# Reshaping a minibinder for anaerobic ribonucleoside-triphosphate reductase activating protein

The target is anaerobic ribonucleoside-triphosphate reductase activating protein.

Target sequence: MLRFVREDVVWQEVPHEVSLAYTIAGCPLRCPGCHSADTWNARQGRALSPAYLQRRLGDYAGLLSCVLFFGGEWQTAALLDCLRTARAAGLKTCLYTGLEEAPAALLPELTFVKTGAWRRERGGLDCPDTNQRFIRTADGAVLNHLFWR

Starting binder sequence: RKRTPEEAKIMSSLLRDLMNSKGITREEFEEKAKKAGLSEEQIEILLEFYDSFMDYKNGKRRFKF

Folding the sequences together gives this model.
Amino acid sequence: MLRFVREDVVWQEVPHEVSLAYTIAGCPLRCPGCHSADTWNARQGRALSPAYLQRRLGDYAGLLSCVLFFGGEWQTAALLDCLRTARAAGLKTCLYTGLEEAPAALLPELTFVKTGAWRRERGGLDCPDTNQRFIRTADGAVLNHLFWR
Amino acid sequence: RKRTPEEAKIMSSLLRDLMNSKGITREEFEEKAKKAGLSEEQIEILLEFYDSFMDYKNGKRRFKF
Repeated sequence: MLRFVREDVVWQEVPHEVSLAYTIAGCPLRCPGCHSADTWNARQGRALSPAYLQRRLGDYAGLLSCVLFFGGEWQTAALLDCLRTARAAGLKTCLYTGLEEAPAALLPELTFVKTGAWRRERGGLDCPDTNQRFIRTADGAVLNHLFWR
Repeated sequence: RKRTPEEAKIMSSLLRDLMNSKGITREEFEEKAKKAGLSEEQIEILLEFYDSFMDYKNGKRRFKF
């Protein structure tokens, strides 16, 4: 089961969407200078079950357009359950992963994905030189330019 | 407690008004929600979104990667 250390309503991380974002515990990448280093302990946080997620989405009915996961792809089956829950509620889905490619099993359940580990010298999605890519999964379009304005 | 489709539409409309406004205060927004007949719990949720949105608009939030 996924565990999360933080739940936030966010406005920028998925352009043009009002997103409920979950910061997932237990990231195995442990990138140097990672902004989420406090989340590397897999035993931290609260359980994020499909039922818990469904209840939270219901609490915000009418206010959200997307559910965003910061990580969780290392628990692919659990993340799939949560992605399907969000889609059943009529919401778009997004994953931020440090992997260069999202696991193929997740792609059918994702509207967007951000790939690429944080590299301090390359910066983030607001930097044109970043190694990170924000991708619309339906057609593979790279949408990084939405972060530059 | 379950939110009805009608209540969800009201909350969605108020959030859209907030996002399109040019400076609605927290008190003005809360009053609009009260006049729309929303419960105290629903008003608290909308005020959470107000505070989060205003933090974003005022540059208090950064991109998270």

However plausible they seem, the structures and binding effects here are computed predictions, not measurements.

## 1. F49V+S52T+F65R

What happens when F49V+S52T+F65R alters the binder's third helix and its tail? Predicted affinity falls sharply. In the starting binder, Phe49 lies among target Val9, Trp11, Tyr60, Leu63 and Leu64, Ser52 hydrogen-bonds to target Val9 and Trp11, and Phe65 meets target Trp118 and Gly124. The mutant cannot be placed reliably on the target, so no single substitution can be blamed. The starting design remains the running best.

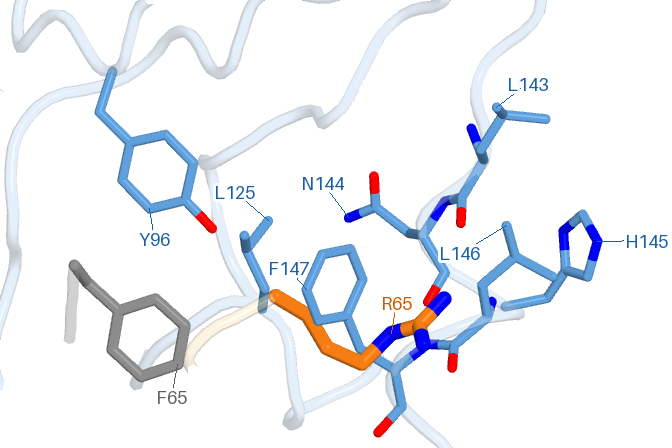
F65R overlaid on the earlier pose near target Tyr96, Leu125 and Phe147, with the old side chain gray, the new one orange and target residues blue. In every panel, a dashed line is a polar contact in that particular model; the text goes by what most predictions agree on, which may be fewer bonds.

## 2. K64R

Does trading one positive side chain for another in the tail, K64R, matter? Yes, computed binding goes up. Binder Lys64 forms a salt bridge with target Asp8 and touches Phe70, but sits near the target's positive Arg6. Arg64 instead rests against target His35, so relief from repulsion may outweigh the lost salt bridge. K64R is carried forward.

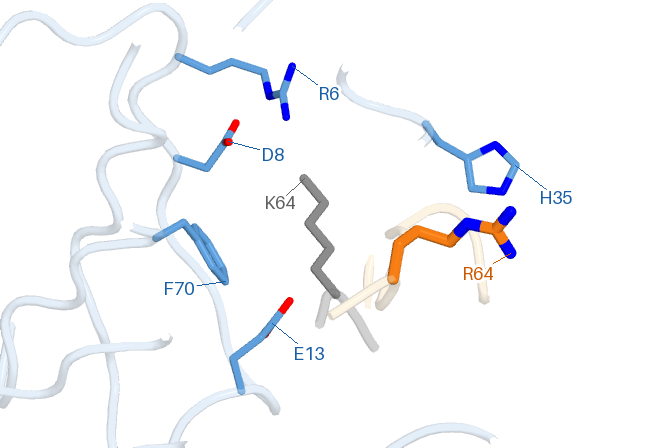
K64R beside target Arg6, Asp8, His35 and Phe70.

## 3. A8Y+F53W

How do larger side chains in the first and third helices, A8Y+F53W, fare? Computed binding goes down steeply. Binder Trp53 meets target Trp11 just as Phe53 does, and Tyr8 presses on target Gly62, which Ala8 only grazes. However, binder Ser12 loses its hydrogen bond to the Gly62 backbone, and binder Leu15 leaves target Leu63. The tyrosine may wedge the first helix away, though its effect is not isolated.

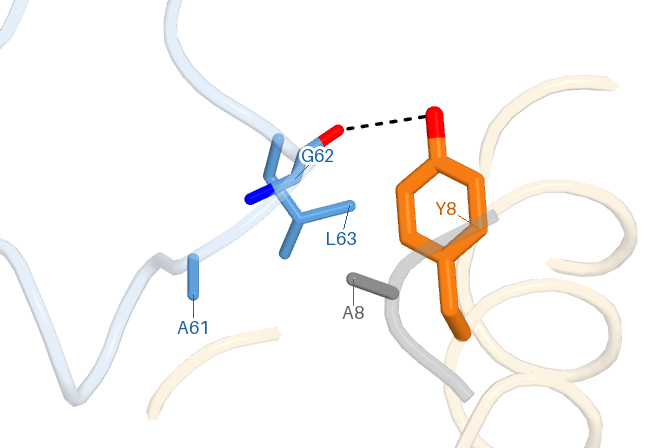
A8Y with target Ala61, Gly62 and Leu63.

## 4. L15F+R64E

What about L15F+R64E, a ring in the first helix and a charge reversal in the tail? Predicted affinity falls far below that of the running best. Binder Phe15 keeps leucine's partners, target Trp11 and Leu63, but its neighbors Met11 and Ser12 lose hold of target Leu63 and Gly62, respectively. Binder Glu64 gives up target His35 and finds no lasting replacement. Either a crowded helix or a detached tail residue could be responsible.

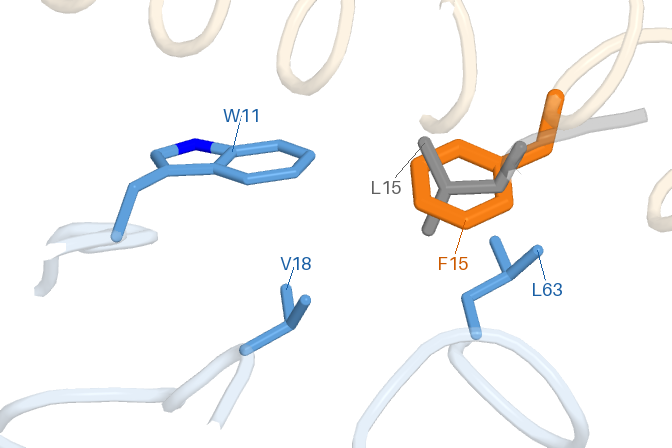
L15F next to target Trp11, Val18 and Leu63.

## 5. F53Y+F63P

Suppose F53Y+F63P adds a hydroxyl in the third helix and a proline in the tail: which way does the prediction move? Computed binding goes up by a large margin, and both substitutions join the running best.

Binder Tyr53 stays on target Trp11. Where binder Phe63 touches target Gln12, Glu13, Tyr96, Leu125 and Phe147, Pro63 keeps only Gln12. Yet the tail rearranges: binder Arg64 leaves target His35, hydrogen-bonds to Thr23, and uses its backbone to bond with Glu13. Proline restricts backbone motion and may favor this arrangement, although the credit belongs to the pair.

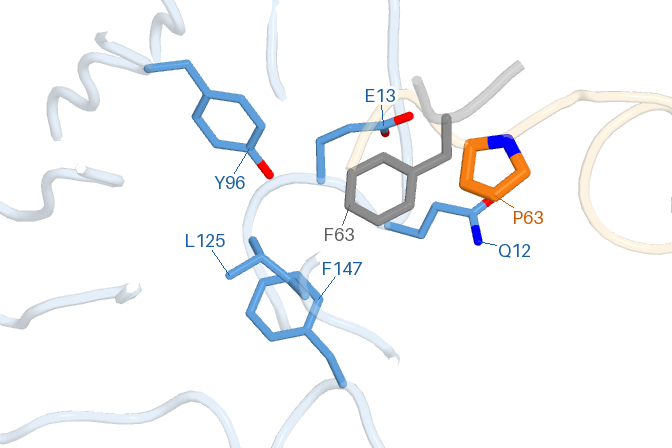
F63P among target Gln12, Glu13, Tyr96, Leu125 and Phe147.

## 6. F49V+F65N

What follows when F49V+F65N removes rings from the third helix and the tail's tip? Predicted affinity holds about level, and the running best stands. Binder Val49 retains target Trp11 and Tyr60, while binder Leu46 picks up target Leu63. Binder Phe65 lies on a broad target patch including Glu13, Tyr96 and Phe147; Asn65 instead touches Trp118 and hydrogen-bonds through its backbone to target Lys114 and Gln132. The new contacts may offset those lost.

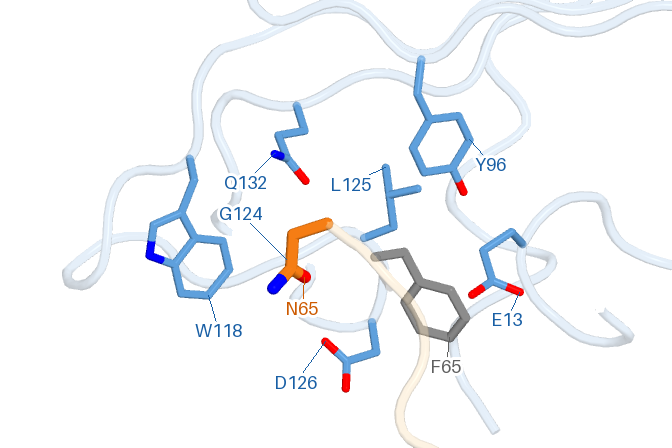
F65N with target Glu13, Tyr96, Trp118 and Gln132.

## 7. A8V+F49V+F65L

And if F49V comes with aliphatic companions, as A8V+F49V+F65L? Predicted affinity rises, making this mutant the running best. In the first helix, binder Val8 keeps alanine's contact with target Ala61. Binder Val49 again holds target Trp11 and Tyr60, with binder Leu46 reaching Leu63. Leu65 retains part of phenylalanine's patch: target Glu13, Asp126 and Phe147. Since the previous mutant also has Val49, the difference points to Val8, Leu65 or both, perhaps through a better hydrophobic fit.

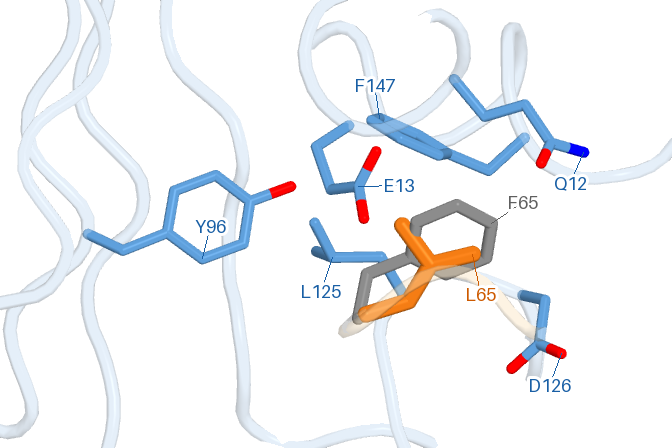
F65L near target Glu13, Tyr96, Asp126 and Phe147.

## 8. R3W+Y53K+L65N

How does the binder respond to R3W+Y53K+L65N, which alters both ends and the third helix? Computed binding goes down heavily, and the binder sits differently on the target. Its residue 3, formerly brushing the region around target Asp59, now meets Trp11 and Gln12. Binder residue 53 moves from target Trp11 to Leu63, and residue 65 shifts to target Lys92. Losing an aromatic partner for Trp11 may contribute, but the rearrangement obscures individual effects.

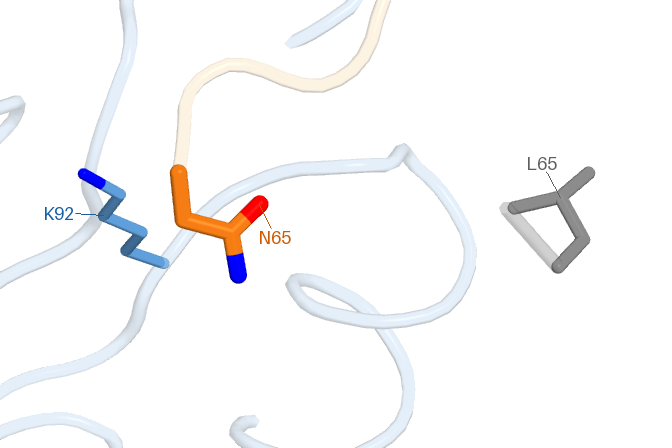
L65N near target Lys92, with the earlier binder overlaid on the mutant's pose.

## 9. E41K

Does reversing a charge in the third helix with E41K make a difference? Computed binding is essentially unchanged. Binder Glu41 has no consistent partner, whereas Lys41 forms a salt bridge with target Asp59. Such pairs often gain little when water competes for both charges, which may apply here. The substitution is not kept.

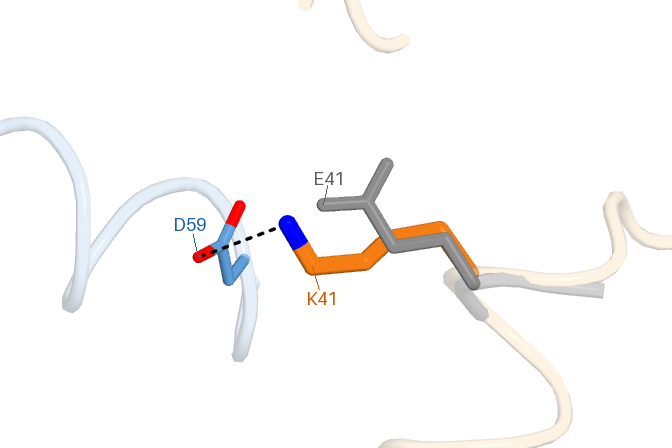
E41K and target Asp59.

## 10. I45V

What does trimming a carbon from a third-helix side chain, I45V, do? Predicted affinity stays about where it is. Both isoleucine and valine lean on target Tyr60, suggesting that either branched hydrophobic side chain suffices. The running best keeps Ile45.

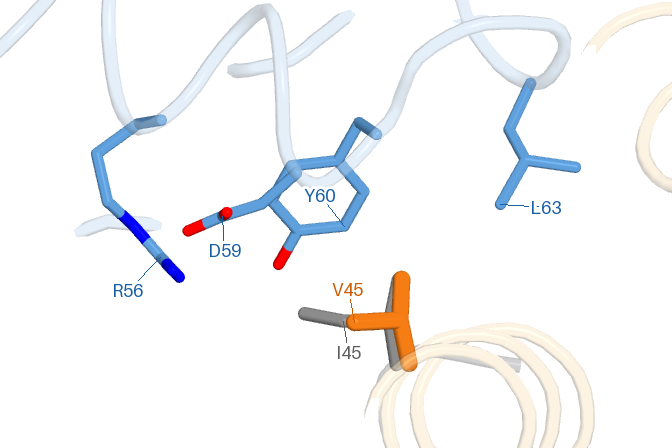
I45V beside target Arg56, Asp59, Tyr60 and Leu63.

## 11. R1S+S52T+L65N

Where does R1S+S52T+L65N lead, with neutral polar residues at both ends and in the third helix? Computed binding hardly moves, so nothing is carried forward. Replacing binder Arg1 removes both a salt bridge with target Asp59 and a like-charge encounter with Arg55. Binder Thr52 keeps the hydrogen bond to target Trp11 but touches Val9 instead of bonding to its backbone. Asn65 exchanges leucine's patch for target Trp118. These trades may roughly cancel.

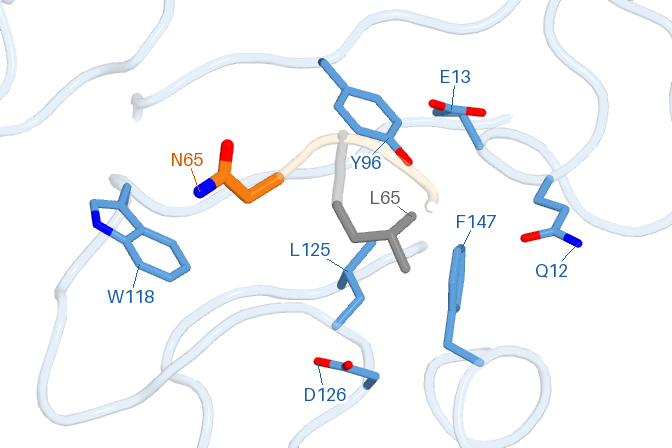
L65N among target Glu13, Trp118, Asp126 and Phe147.

## 12. V8F+E41D

What comes of V8F+E41D, a ring in the first helix and a shorter acid in the third? Predicted affinity is much the same, leaving the running best in place. Binder Phe8 keeps target Ala61 and adds Gly62, while Asp41, like glutamate, has no regular partner. A ring can therefore fit at position 8, so bulk there cannot by itself explain the result of A8Y+F53W.

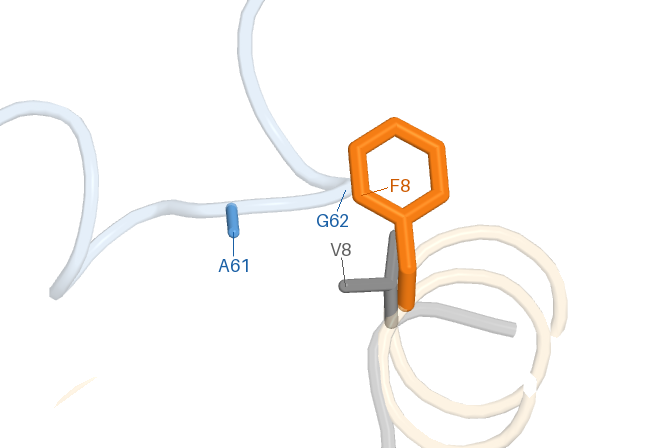
V8F next to target Ala61 and Gly62.

## 13. R1S+R3Y

What if R1S+R3Y replaces both arginines in the binder's opening loop? There is no real change in computed binding, and neither substitution is kept. Ser1 loses arginine's salt bridge to target Asp59, but binder Lys2 takes it over. Binder Tyr3 also settles against Asp59, which Arg3 only skims. This loop seems able to meet the target in several comparable ways.

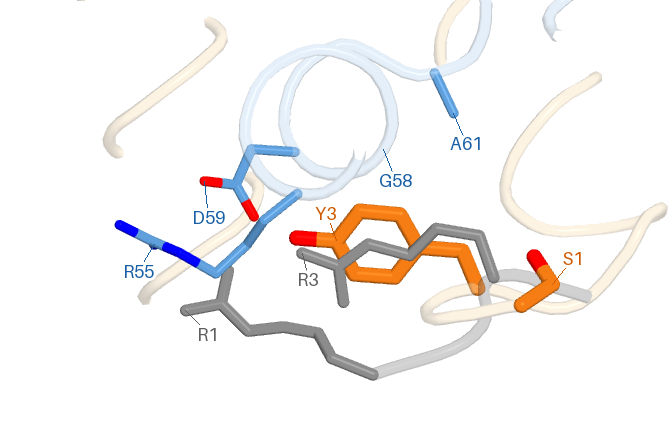
R1S+R3Y with target Arg55, Gly58, Asp59 and Ala61.

## 14. S52I+R64Q

How does S52I+R64Q, removing a helix hydroxyl and a tail charge, compare with the running best? Predicted affinity falls. Binder Ile52 touches target Val9 and Trp11 but cannot make serine's hydrogen bonds. Binder Gln64 preserves arginine's links to target Glu13, Ser36 and Phe70, yet loses the bond to Thr23. The salt bridge from binder Arg61 to target Glu13 also disappears. Lost polar pairing is a plausible cause, though neither substitution is tested alone.

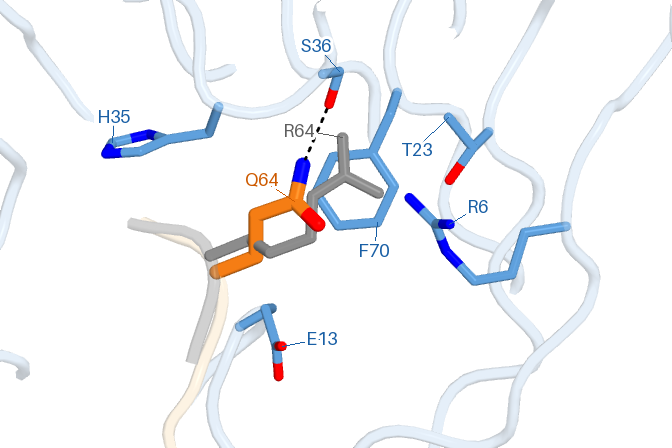
R64Q among target Arg6, Glu13, Thr23, Ser36 and Phe70.

## 15. I45R+L46S

What happens when I45R+L46S makes adjacent third-helix residues polar? Computed binding goes down. Binder Arg45 still touches target Tyr60 and adds Asp59, but brings its charge near target Arg56. Binder Ser46 scarcely reaches target Leu63, which leucine covers, and binder Ser12 loses its bond to target Gly62. Repulsion and thinner hydrophobic cover may both contribute.

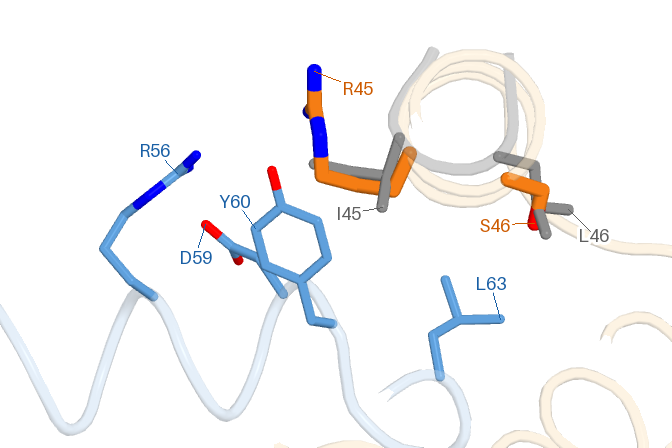
I45R+L46S beside target Arg56, Asp59, Tyr60 and Leu63.

## 16. M11R+L15K+L65V

And M11R+L15K+L65V, with positive charges in the first helix and a smaller tail tip? Here predicted affinity falls. Binder Arg11 and Lys15 still contact target Leu63, and Arg11 adds hydrogen bonds to the backbones of target Asp59 and Ala61. Binder Val65 trades target Asp126 for Tyr96 and Leu125, while binder Arg61 loses its salt bridge. Holding charges against hydrophobic Leu63 may cost more than the new bonds return, but the tail could also matter.

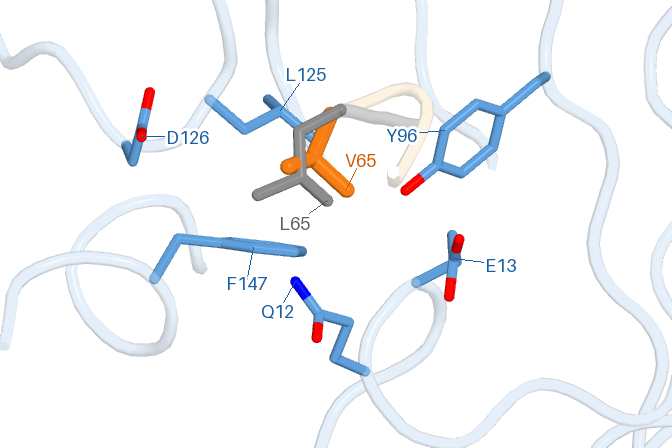
L65V near target Glu13, Tyr96, Leu125, Asp126 and Phe147.

## 17. S52T

What does S52T do on its own in the third helix? Computed binding remains about even, so Ser52 stays. Threonine again keeps the hydrogen bond to target Trp11 and replaces the Val9 backbone bond with packing. Binder Arg61 loses its salt bridge to target Glu13 here too, suggesting that this loss alone does not explain the declines it accompanies elsewhere.

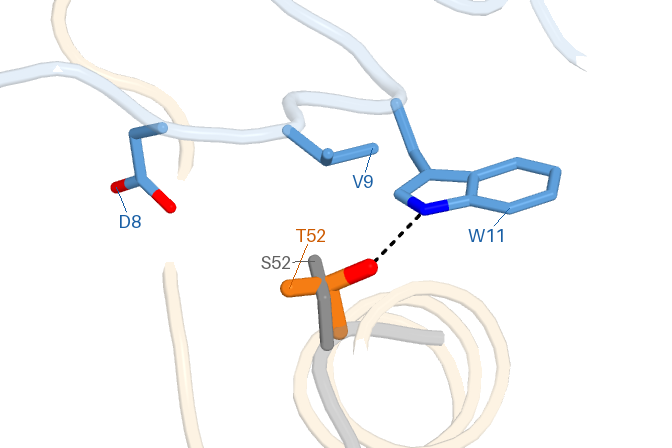
S52T with target Asp8, Val9 and Trp11.

## The resulting design and what the target wants

The best design overall is the mutant from trial 7, carrying A8V+F49V+F53Y+F63P+K64R+F65L. Its predicted affinity is far above that of the start, and its interface is modelled with confidence.

Final binder sequence: RKRTPEEVKIMSSLLRDLMNSKGITREEFEEKAKKAGLSEEQIEILLEVYDSYMDYKNGKRRPRL

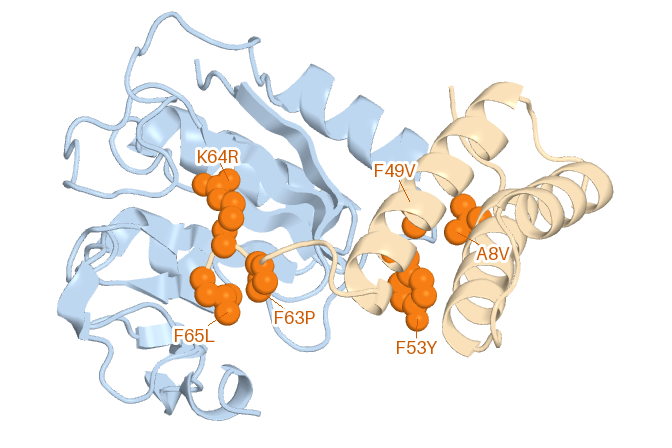
The whole final complex, with the target pale blue, the binder pale orange and side chains that differ from the start as orange spheres.

The predictions favor hydrophobic cover over target Trp11, Tyr60 and Leu63. Binder Met11, Leu15 and Leu46 surround Leu63, Ile45 and Val49 meet Tyr60, and Met19, Val49, Tyr53 and Tyr56 gather around Trp11. Valine suffices at binder positions 8, 45 and 49. Small hydroxyl residues complete this face: binder Ser12 bonds to the target's Gly62 backbone, and serine or threonine at 52 bonds to Trp11.

In the binder's tail, they favor Pro63, introduced together with Tyr53, and Arg64, which reaches target Glu13, Thr23 and Ser36. Leucine suits position 65, although asparagine is tolerated in some combinations. The substitutions tried in the opening loop and at position 41 offer no predicted gain.

The predictions argue against charged or small polar replacements around target Tyr60 and Leu63, lysine at binder position 53, and giving up the hydroxyl at 52 or the arginine at 64. Each of these cautions rests on combined substitutions, so the share of any single residue remains uncertain.